# Fitting a nanobody to a patch of rings, acids and loops

How do you grip a surface that is partly greasy, partly charged and mostly made of loops? The site here, on an alcohol dehydrogenase-like N-terminal domain-containing protein from Actinomycetes, mixes phenylalanines and prolines with acidic side chains. A binder has to cover the nonpolar parts without stranding polar groups away from water.

The target sequence is: MRSVRYHRYGGPEVLRIEQVPEPEPGPGDLLVRAGAVGVTLPAVRKVRNEGEVTALPCTLGGEVAGRVIAVGAEVTDFAVGDRVVGLAFADAYADAVIVPTFTAGHVPDHVDFTHAVALVRSGQVAP

The starting nanobody (VHH) is: QVQLVESGGGLVQAGGSLRLSCAASGFTGEIIMEHWYRQAPGKEREWVAAIPVGDGSTHYADSVKGRFTISRDNAKNTVYLQMNSLKPEDTAVYYCNVFVSPPHGGYRHYWGQGTQVTVSS

A model of the two together, with the target as the first chain:
Amino acid sequence: MRSVRYHRYGGPEVLRIEQVPEPEPGPGDLLVRAGAVGVTLPAVRKVRNEGEVTALPCTLGGEVAGRVIAVGAEVTDFAVGDRVVGLAFADAYADAVIVPTFTAGHVPDHVDFTHAVALVRSGQVAP
Amino acid sequence: QVQLVESGGGLVQAGGSLRLSCAASGFTGEIIMEHWYRQAPGKEREWVAAIPVGDGSTHYADSVKGRFTISRDNAKNTVYLQMNSLKPEDTAVYYCNVFVSPPHGGYRHYWGQGTQVTVSS
Repeated sequence: MRSVRYHRYGGPEVLRIEQVPEPEPGPGDLLVRAGAVGVTLPAVRKVRNEGEVTALPCTLGGEVAGRVIAVGAEVTDFAVGDRVVGLAFADAYADAVIVPTFTAGHVPDHVDFTHAVALVRSGQVAP
Repeated sequence: QVQLVESGGGLVQAGGSLRLSCAASGFTGEIIMEHWYRQAPGKEREWVAAIPVGDGSTHYADSVKGRFTISRDNAKNTVYLQMNSLKPEDTAVYYCNVFVSPPHGGYRHYWGQGTQVTVSS
């Protein structure tokens, strides 16, 4: 899959699109085909090394909305094909994204993924 | 090789406290998030708590919220679960789980062996 990574700190110019293996969901995870991903001030600060020190290369978390393509073995509230929104704590800027179910909610059919991400950021749609 | 060493389990009276710890070593890449799970006899494994590395947030199942606190020592790659006001329903094997980002992708979950917590009434 395609994944956005950085191998050094800096501005947006340090971000690279790389080919990496698709992640395998853990027991309580969703694997989501990303339709929309939020850009956040914490993500911008992390790339600039303005947060906690992390080992390089790094990826970015964020709010993600999309369709479920796989579920972990202990997932009961979601199914493949569901429209979902939630938080990814790493590799949110990728084709397939791990979203823990404790952060996840259903997206109604009349709501597009870009809107769903915006509502989660504003706190008007739970996870 | 990846090693997760869990400790702090045991027998405790209802209303008592225990502190679990899990030390992670031998991995390549970045720890993204750490979890505690538990499995009671005859039940499915359930998620208890999570701590993402680097954003300062903590997350809890409703059944433990307000009683349990997850924390991390970044220098030691060690996660803790402080368990207060323990109930007989908290009796389970507690598992540590780490979510790791290797340098070349392919995020993975690693599991500890588990530590028994027994809460007597």

Residues are numbered sequentially along each chain, not by an antibody scheme. A script picks each swap and applies it to the current lead, the best design so far. All structures and effects come from computational assessment of the interface, with nothing measured in the lab.

## 1. I32L

The first variant, I32L in CDR1, is predicted to bind worse than the starting design. Isoleucine rests against the target's F89 and A90, whereas leucine yields no reliable model of the complex. The side chains are isomers, so branching may matter here, but there are no new contacts to check that against.

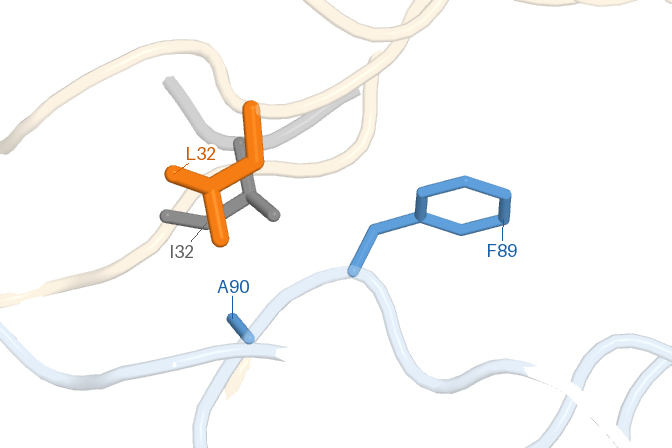
I32L beside target F89 and A90, with the old side chain in gray, the new one in orange and target residues in blue. In every panel, a dashed line is a polar contact in that particular model; some don't hold up in repeat predictions, and the text doesn't count them.

## 2. I32M

Methionine at the same position, I32M, also ranks lower. Again the nanobody cannot be placed with confidence. A flexible chain may be a poor substitute for compact, branched isoleucine against target F89 and A90, even though both are hydrophobic.

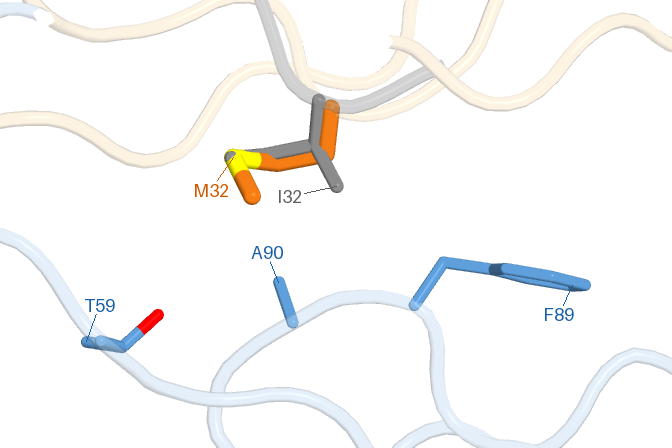
I32M with target T59, F89 and A90.

## 3. H104M

In CDR3, H104M is predicted to be neutral. Histidine only grazes the target's R5, V20 and P21, and methionine just brushes P21. Neither seems to contribute much, and the starting design remains the current lead.

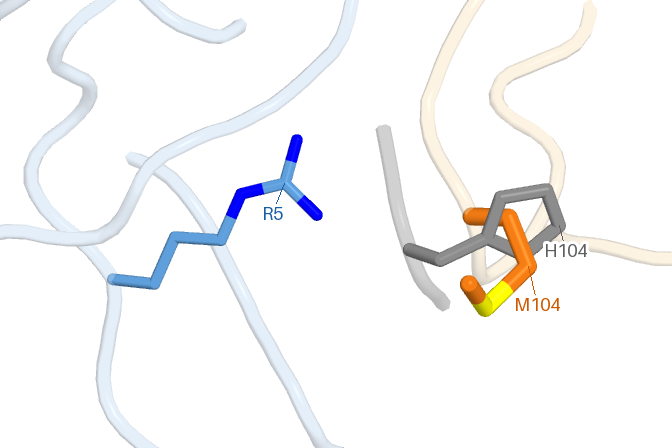
H104M near target R5.

## 4. H109T

Predicted affinity falls with H109T, further along CDR3. Histidine lies against target G26 and hydrogen-bonds to D29, while the threonine variant has no dependable bound structure. Threonine can donate a hydrogen bond too, but it may be too short to reach the acid.

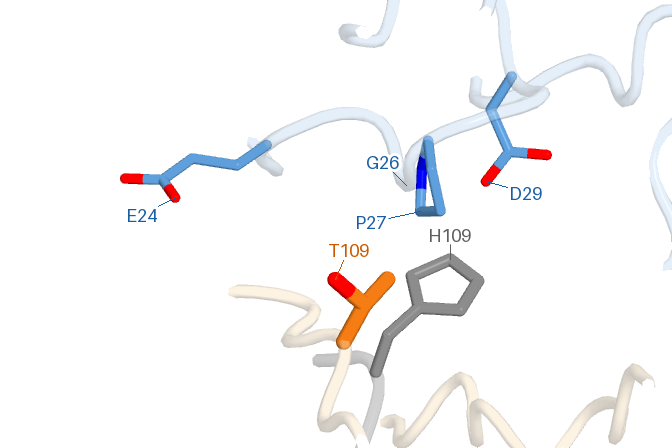
H109T with target E24, G26, P27 and D29.

## 5. H59Y

The CDR2 swap H59Y is predicted to bind better. Histidine contacts only the target's F102, but tyrosine reaches both F102 and F89. Its larger ring probably shields more of this aromatic patch from water. This variant becomes the current lead.

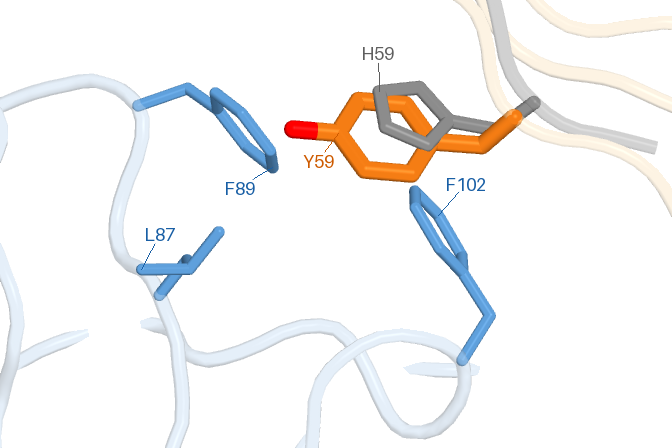
H59Y with target L87, F89 and F102.

## 6. G105W

G105W, in CDR3, leaves predicted affinity about where it was. Glycine scarcely meets target R5, whereas tryptophan spreads across R5, V20 and P21 and hydrogen-bonds to the P21 backbone. The contacts do not explain why this brings no gain, and the swap is not kept.

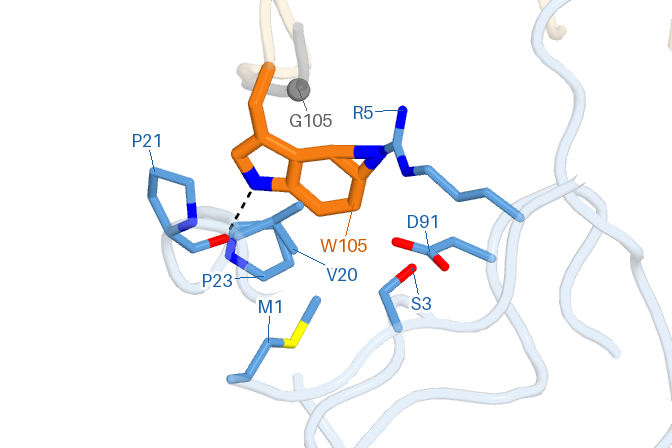
G105W among target residues including R5, V20 and P21.

## 7. Y107M

With Y107M, also in CDR3, predicted affinity rises sharply. Tyrosine sits against target P23, A90 and D91 and hydrogen-bonds to D91. Methionine still touches P23 and D91, and its backbone now pairs with that of target E24. Nearby, binder G106 gains a backbone hydrogen bond with target P21, and binder H109 bonds to the backbone of target G26.

The slimmer side chain seems to let CDR3 settle along the target loop, where main-chain groups can satisfy each other. The current lead now carries H59Y/Y107M.

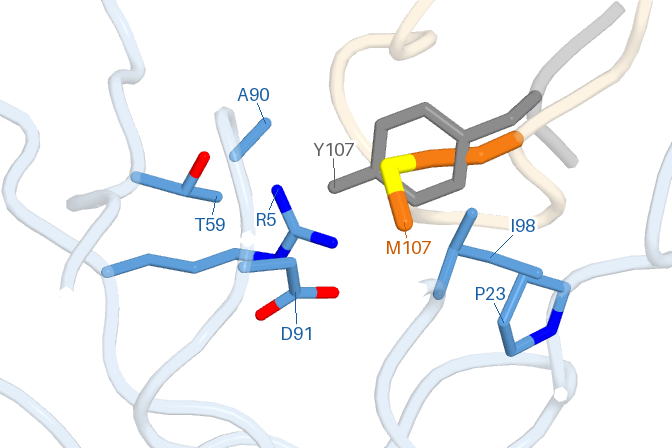
Y107M among target residues including P23, A90 and D91.

## 8. G105W with M107 present

Applied to the new lead, G105W is predicted to bind far worse. Glycine skims target R5, V20 and P21, and tryptophan presses on P21. Binder M107 picks up target A90 and I98, but the backbone bonds from binder G106 to target P21 and from M107 to target E24 disappear. The earlier lead did not have those bonds to lose, which may be why the same swap was neutral there.

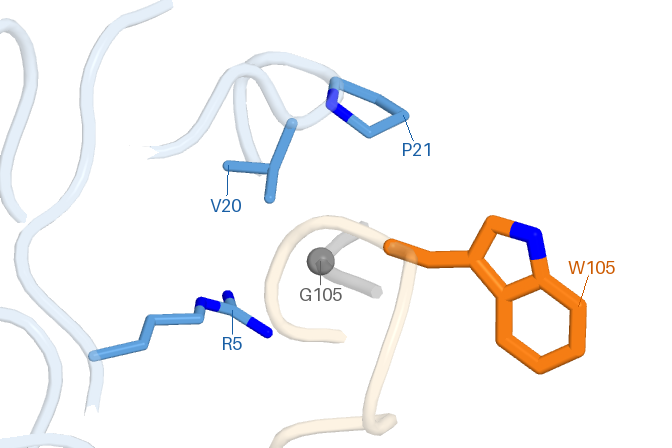
G105W with target R5, V20 and P21.

## 9. H35W

H35W, in CDR1, ranks below the current lead. Histidine hardly reaches target F102, while tryptophan covers P100 and F102, and the backbone of binder W47 gains a hydrogen bond to target E74. However, binder G106 and M107 lose their backbone pairing with target P21 and E24. The added bulk may shift the nanobody enough to disturb CDR3.

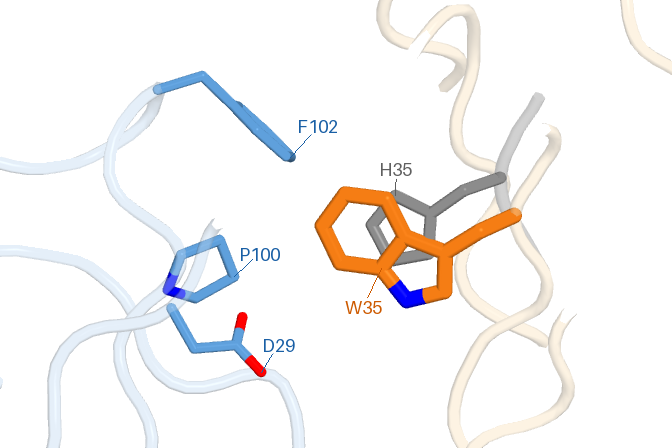
H35W with target D29, P100 and F102.

## 10. E30Q

Turning an acid into an amide in CDR1, E30Q, is predicted to be beneficial. In the current lead, glutamate forms a salt bridge with target K46. Glutamine instead nestles against target A55 and hydrogen-bonds to its backbone, while binder P103 regains a backbone bond to target R5 seen in the starting design.

Unlike a carboxylate, an amide can donate a hydrogen bond, which plausibly suits this stretch of loop. The current lead becomes E30Q/H59Y/Y107M.

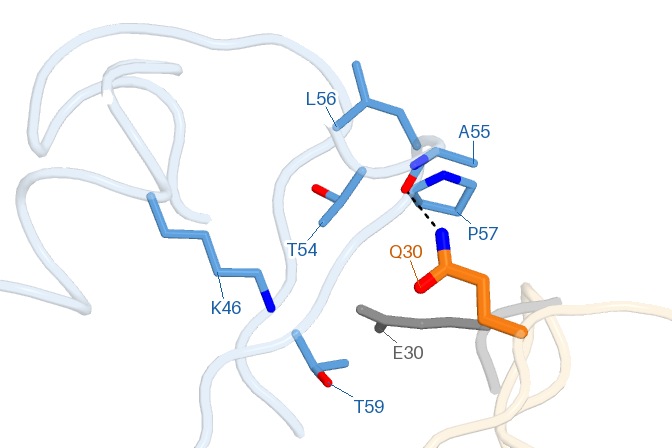
E30Q among target residues including K46, T54 and A55.

## 11. G105D

Back in CDR3, G105D ranks far lower. Where glycine makes only glancing contact, aspartate leans on target P21, and both its backbone and that of binder P102 bond to target R5. Against that, binder G106 loses its bond with target P21, and binder R108 loses its contact and salt bridge with target E24. The loop appears to rearrange, at a cost that the new bonds do not repay.

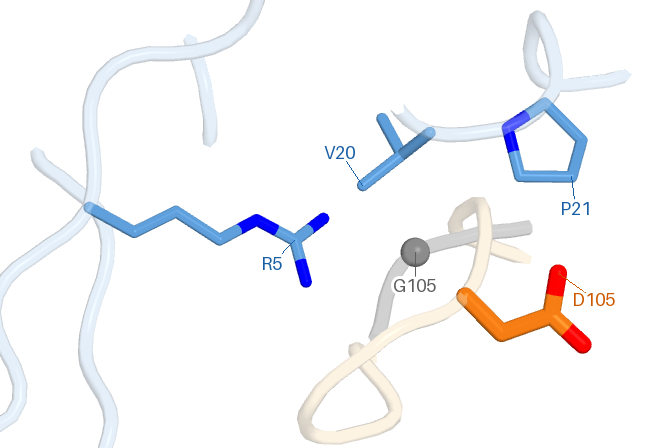
G105D with target R5, V20 and P21.

## 12. H109W

H109W is predicted to be strongly deleterious. Histidine fits against target G26 and hydrogen-bonds to both its backbone and D29. With tryptophan, no trustworthy complex emerges. Taken with the threonine variant, this suggests that the position depends on histidine's size and the placement of its ring nitrogens.

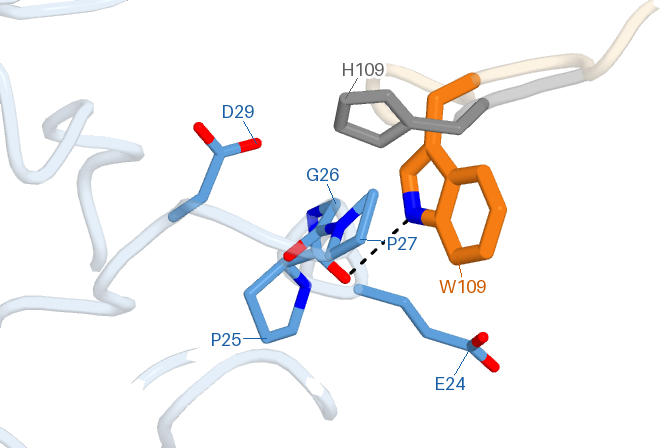
H109W with target E24, P25, G26, P27 and D29.

## 13. P103I

The CDR3 variant P103I is predicted to bind worse. Proline meets target P57, and its backbone hydrogen-bonds to target R5. Isoleucine keeps only a faint touch on P57, and the bond between binder G106 and target P21 goes too. Proline's ring restricts the backbone and may hold the loop in a useful shape.

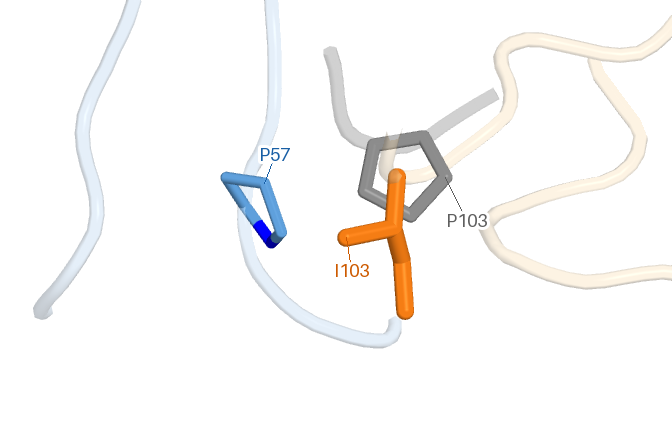
P103I beside target P57.

## 14. F99L

F99L, near the base of CDR3, ranks about level with the current lead. Phenylalanine rests on target I98, which the smaller leucine hardly reaches. Binder M107 comes into contact with I98, perhaps making up the difference. The lead keeps F99.

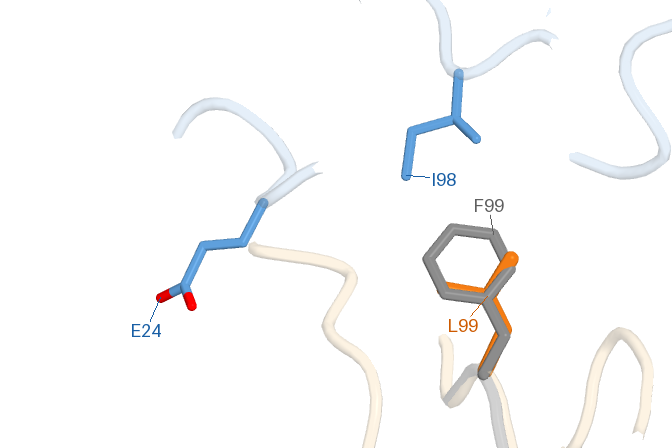
F99L with target E24 and I98.

## 15. G105L

Predicted affinity falls steeply with G105L. Glycine's light contacts with target R5, V20 and P21 shrink to a brush with P21. Binder G106 loses its bond with that proline, and framework residue R45 leaves target P27. Aromatic, acidic and aliphatic replacements all rank far lower with M107 present, suggesting that this loop arrangement needs glycine's small size or backbone freedom.

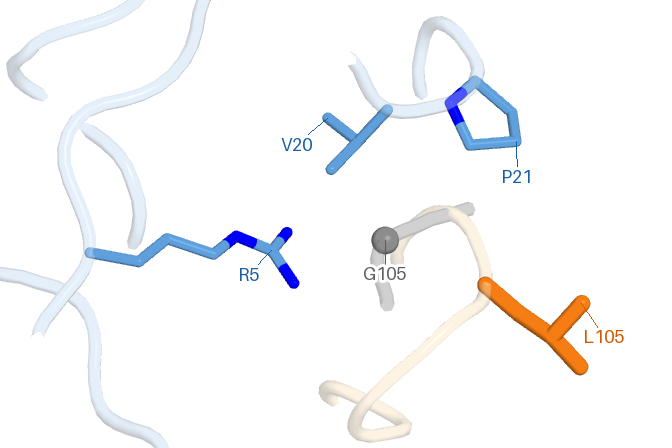
G105L with target R5, V20 and P21.

## 16. G106M

Next door, G106M is predicted to bind much worse. Methionine gains contact with target P23 and E24 but forfeits glycine's backbone bond with P21. Binder Q30 also slips from target A55 to T54, losing its hydrogen bond, and binder R45 parts from target P27. Making room for a side chain here seems to unsettle distant parts of the interface.

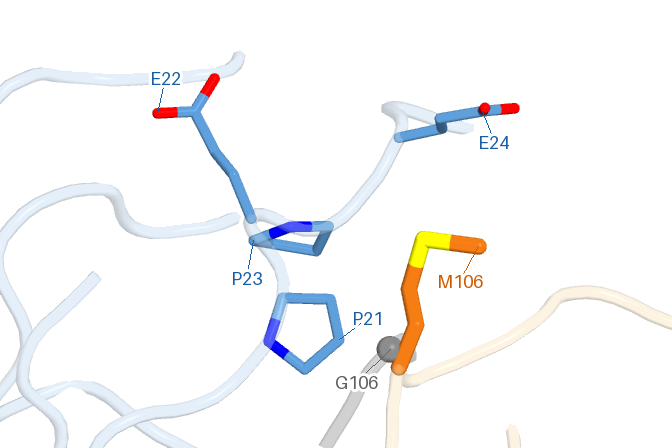
G106M with target P21, E22, P23 and E24.

## 17. I32G

Removing a CDR1 side chain, I32G, ranks far lower. Glycine retains little of isoleucine's contact with target F89 and A90. Although binder M33 gains target P100, binder Q30 lets go of target A55, and binder G106 loses its bond with target P21. Isoleucine probably both fills this spot and helps seat the nanobody.

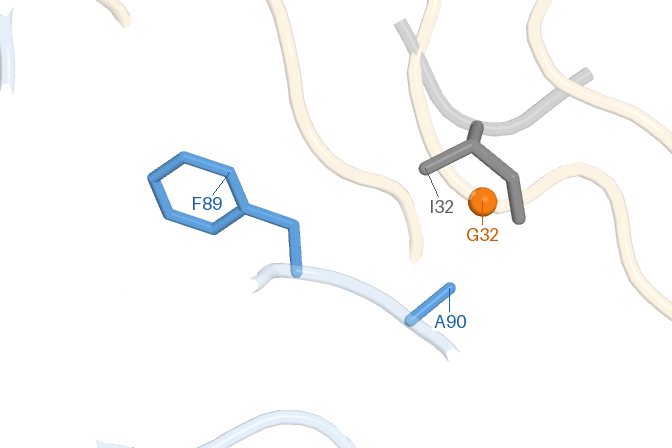
I32G with target F89 and A90.

## 18. P52A

In CDR2, P52A is predicted to be neutral. Alanine touches target F89 as proline does, and binder H35 gains contact with target F102. A small nonpolar group appears to be enough here, but the swap is not carried forward.

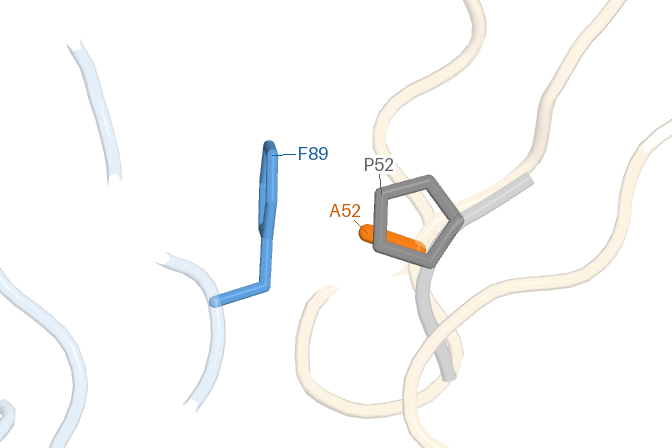
P52A beside target F89.

## The final design

The best design overall is E30Q/H59Y/Y107M, which is predicted to bind far better than the start and has a confidently modelled interface.

Its sequence is: QVQLVESGGGLVQAGGSLRLSCAASGFTGQIIMEHWYRQAPGKEREWVAAIPVGDGSTYYADSVKGRFTISRDNAKNTVYLQMNSLKPEDTAVYYCNVFVSPPHGGMRHYWGQGTQVTVSS

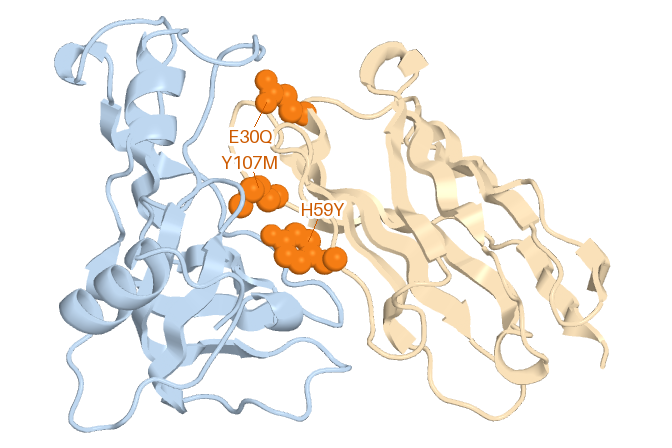
The whole final complex, with the target in pale blue, the binder in pale orange and side chains that differ from the start as orange spheres.

## What this target wants

The predictions favor a CDR3 that runs backbone to backbone along the target loop from P21 to E24. On the binder, that means methionine rather than tyrosine at 107, glycines at 105 and 106, and proline at 103. Histidine at 109 adds hydrogen bonds to target G26 and D29. Binder R108 and R45 form modelled salt bridges with target E24 and E74, though no variant tests them.

Around the target's F89 and F102, the predictions favor well-fitted nonpolar surface, with isoleucine at binder position 32 and tyrosine at 59. Glutamine is preferred to glutamate at binder position 30, facing the backbone of target A55. Binder positions 52, 99 and 104 each tolerate the one nonpolar replacement tried.

The swaps to avoid are those that alter the fit of binder I32 or H109, or add bulk at 35, 105 or 106 at the expense of backbone pairing. Once the bond between binder G106 and target P21 is in place, every variant seen to lose it is predicted to bind worse, whatever contacts it gains.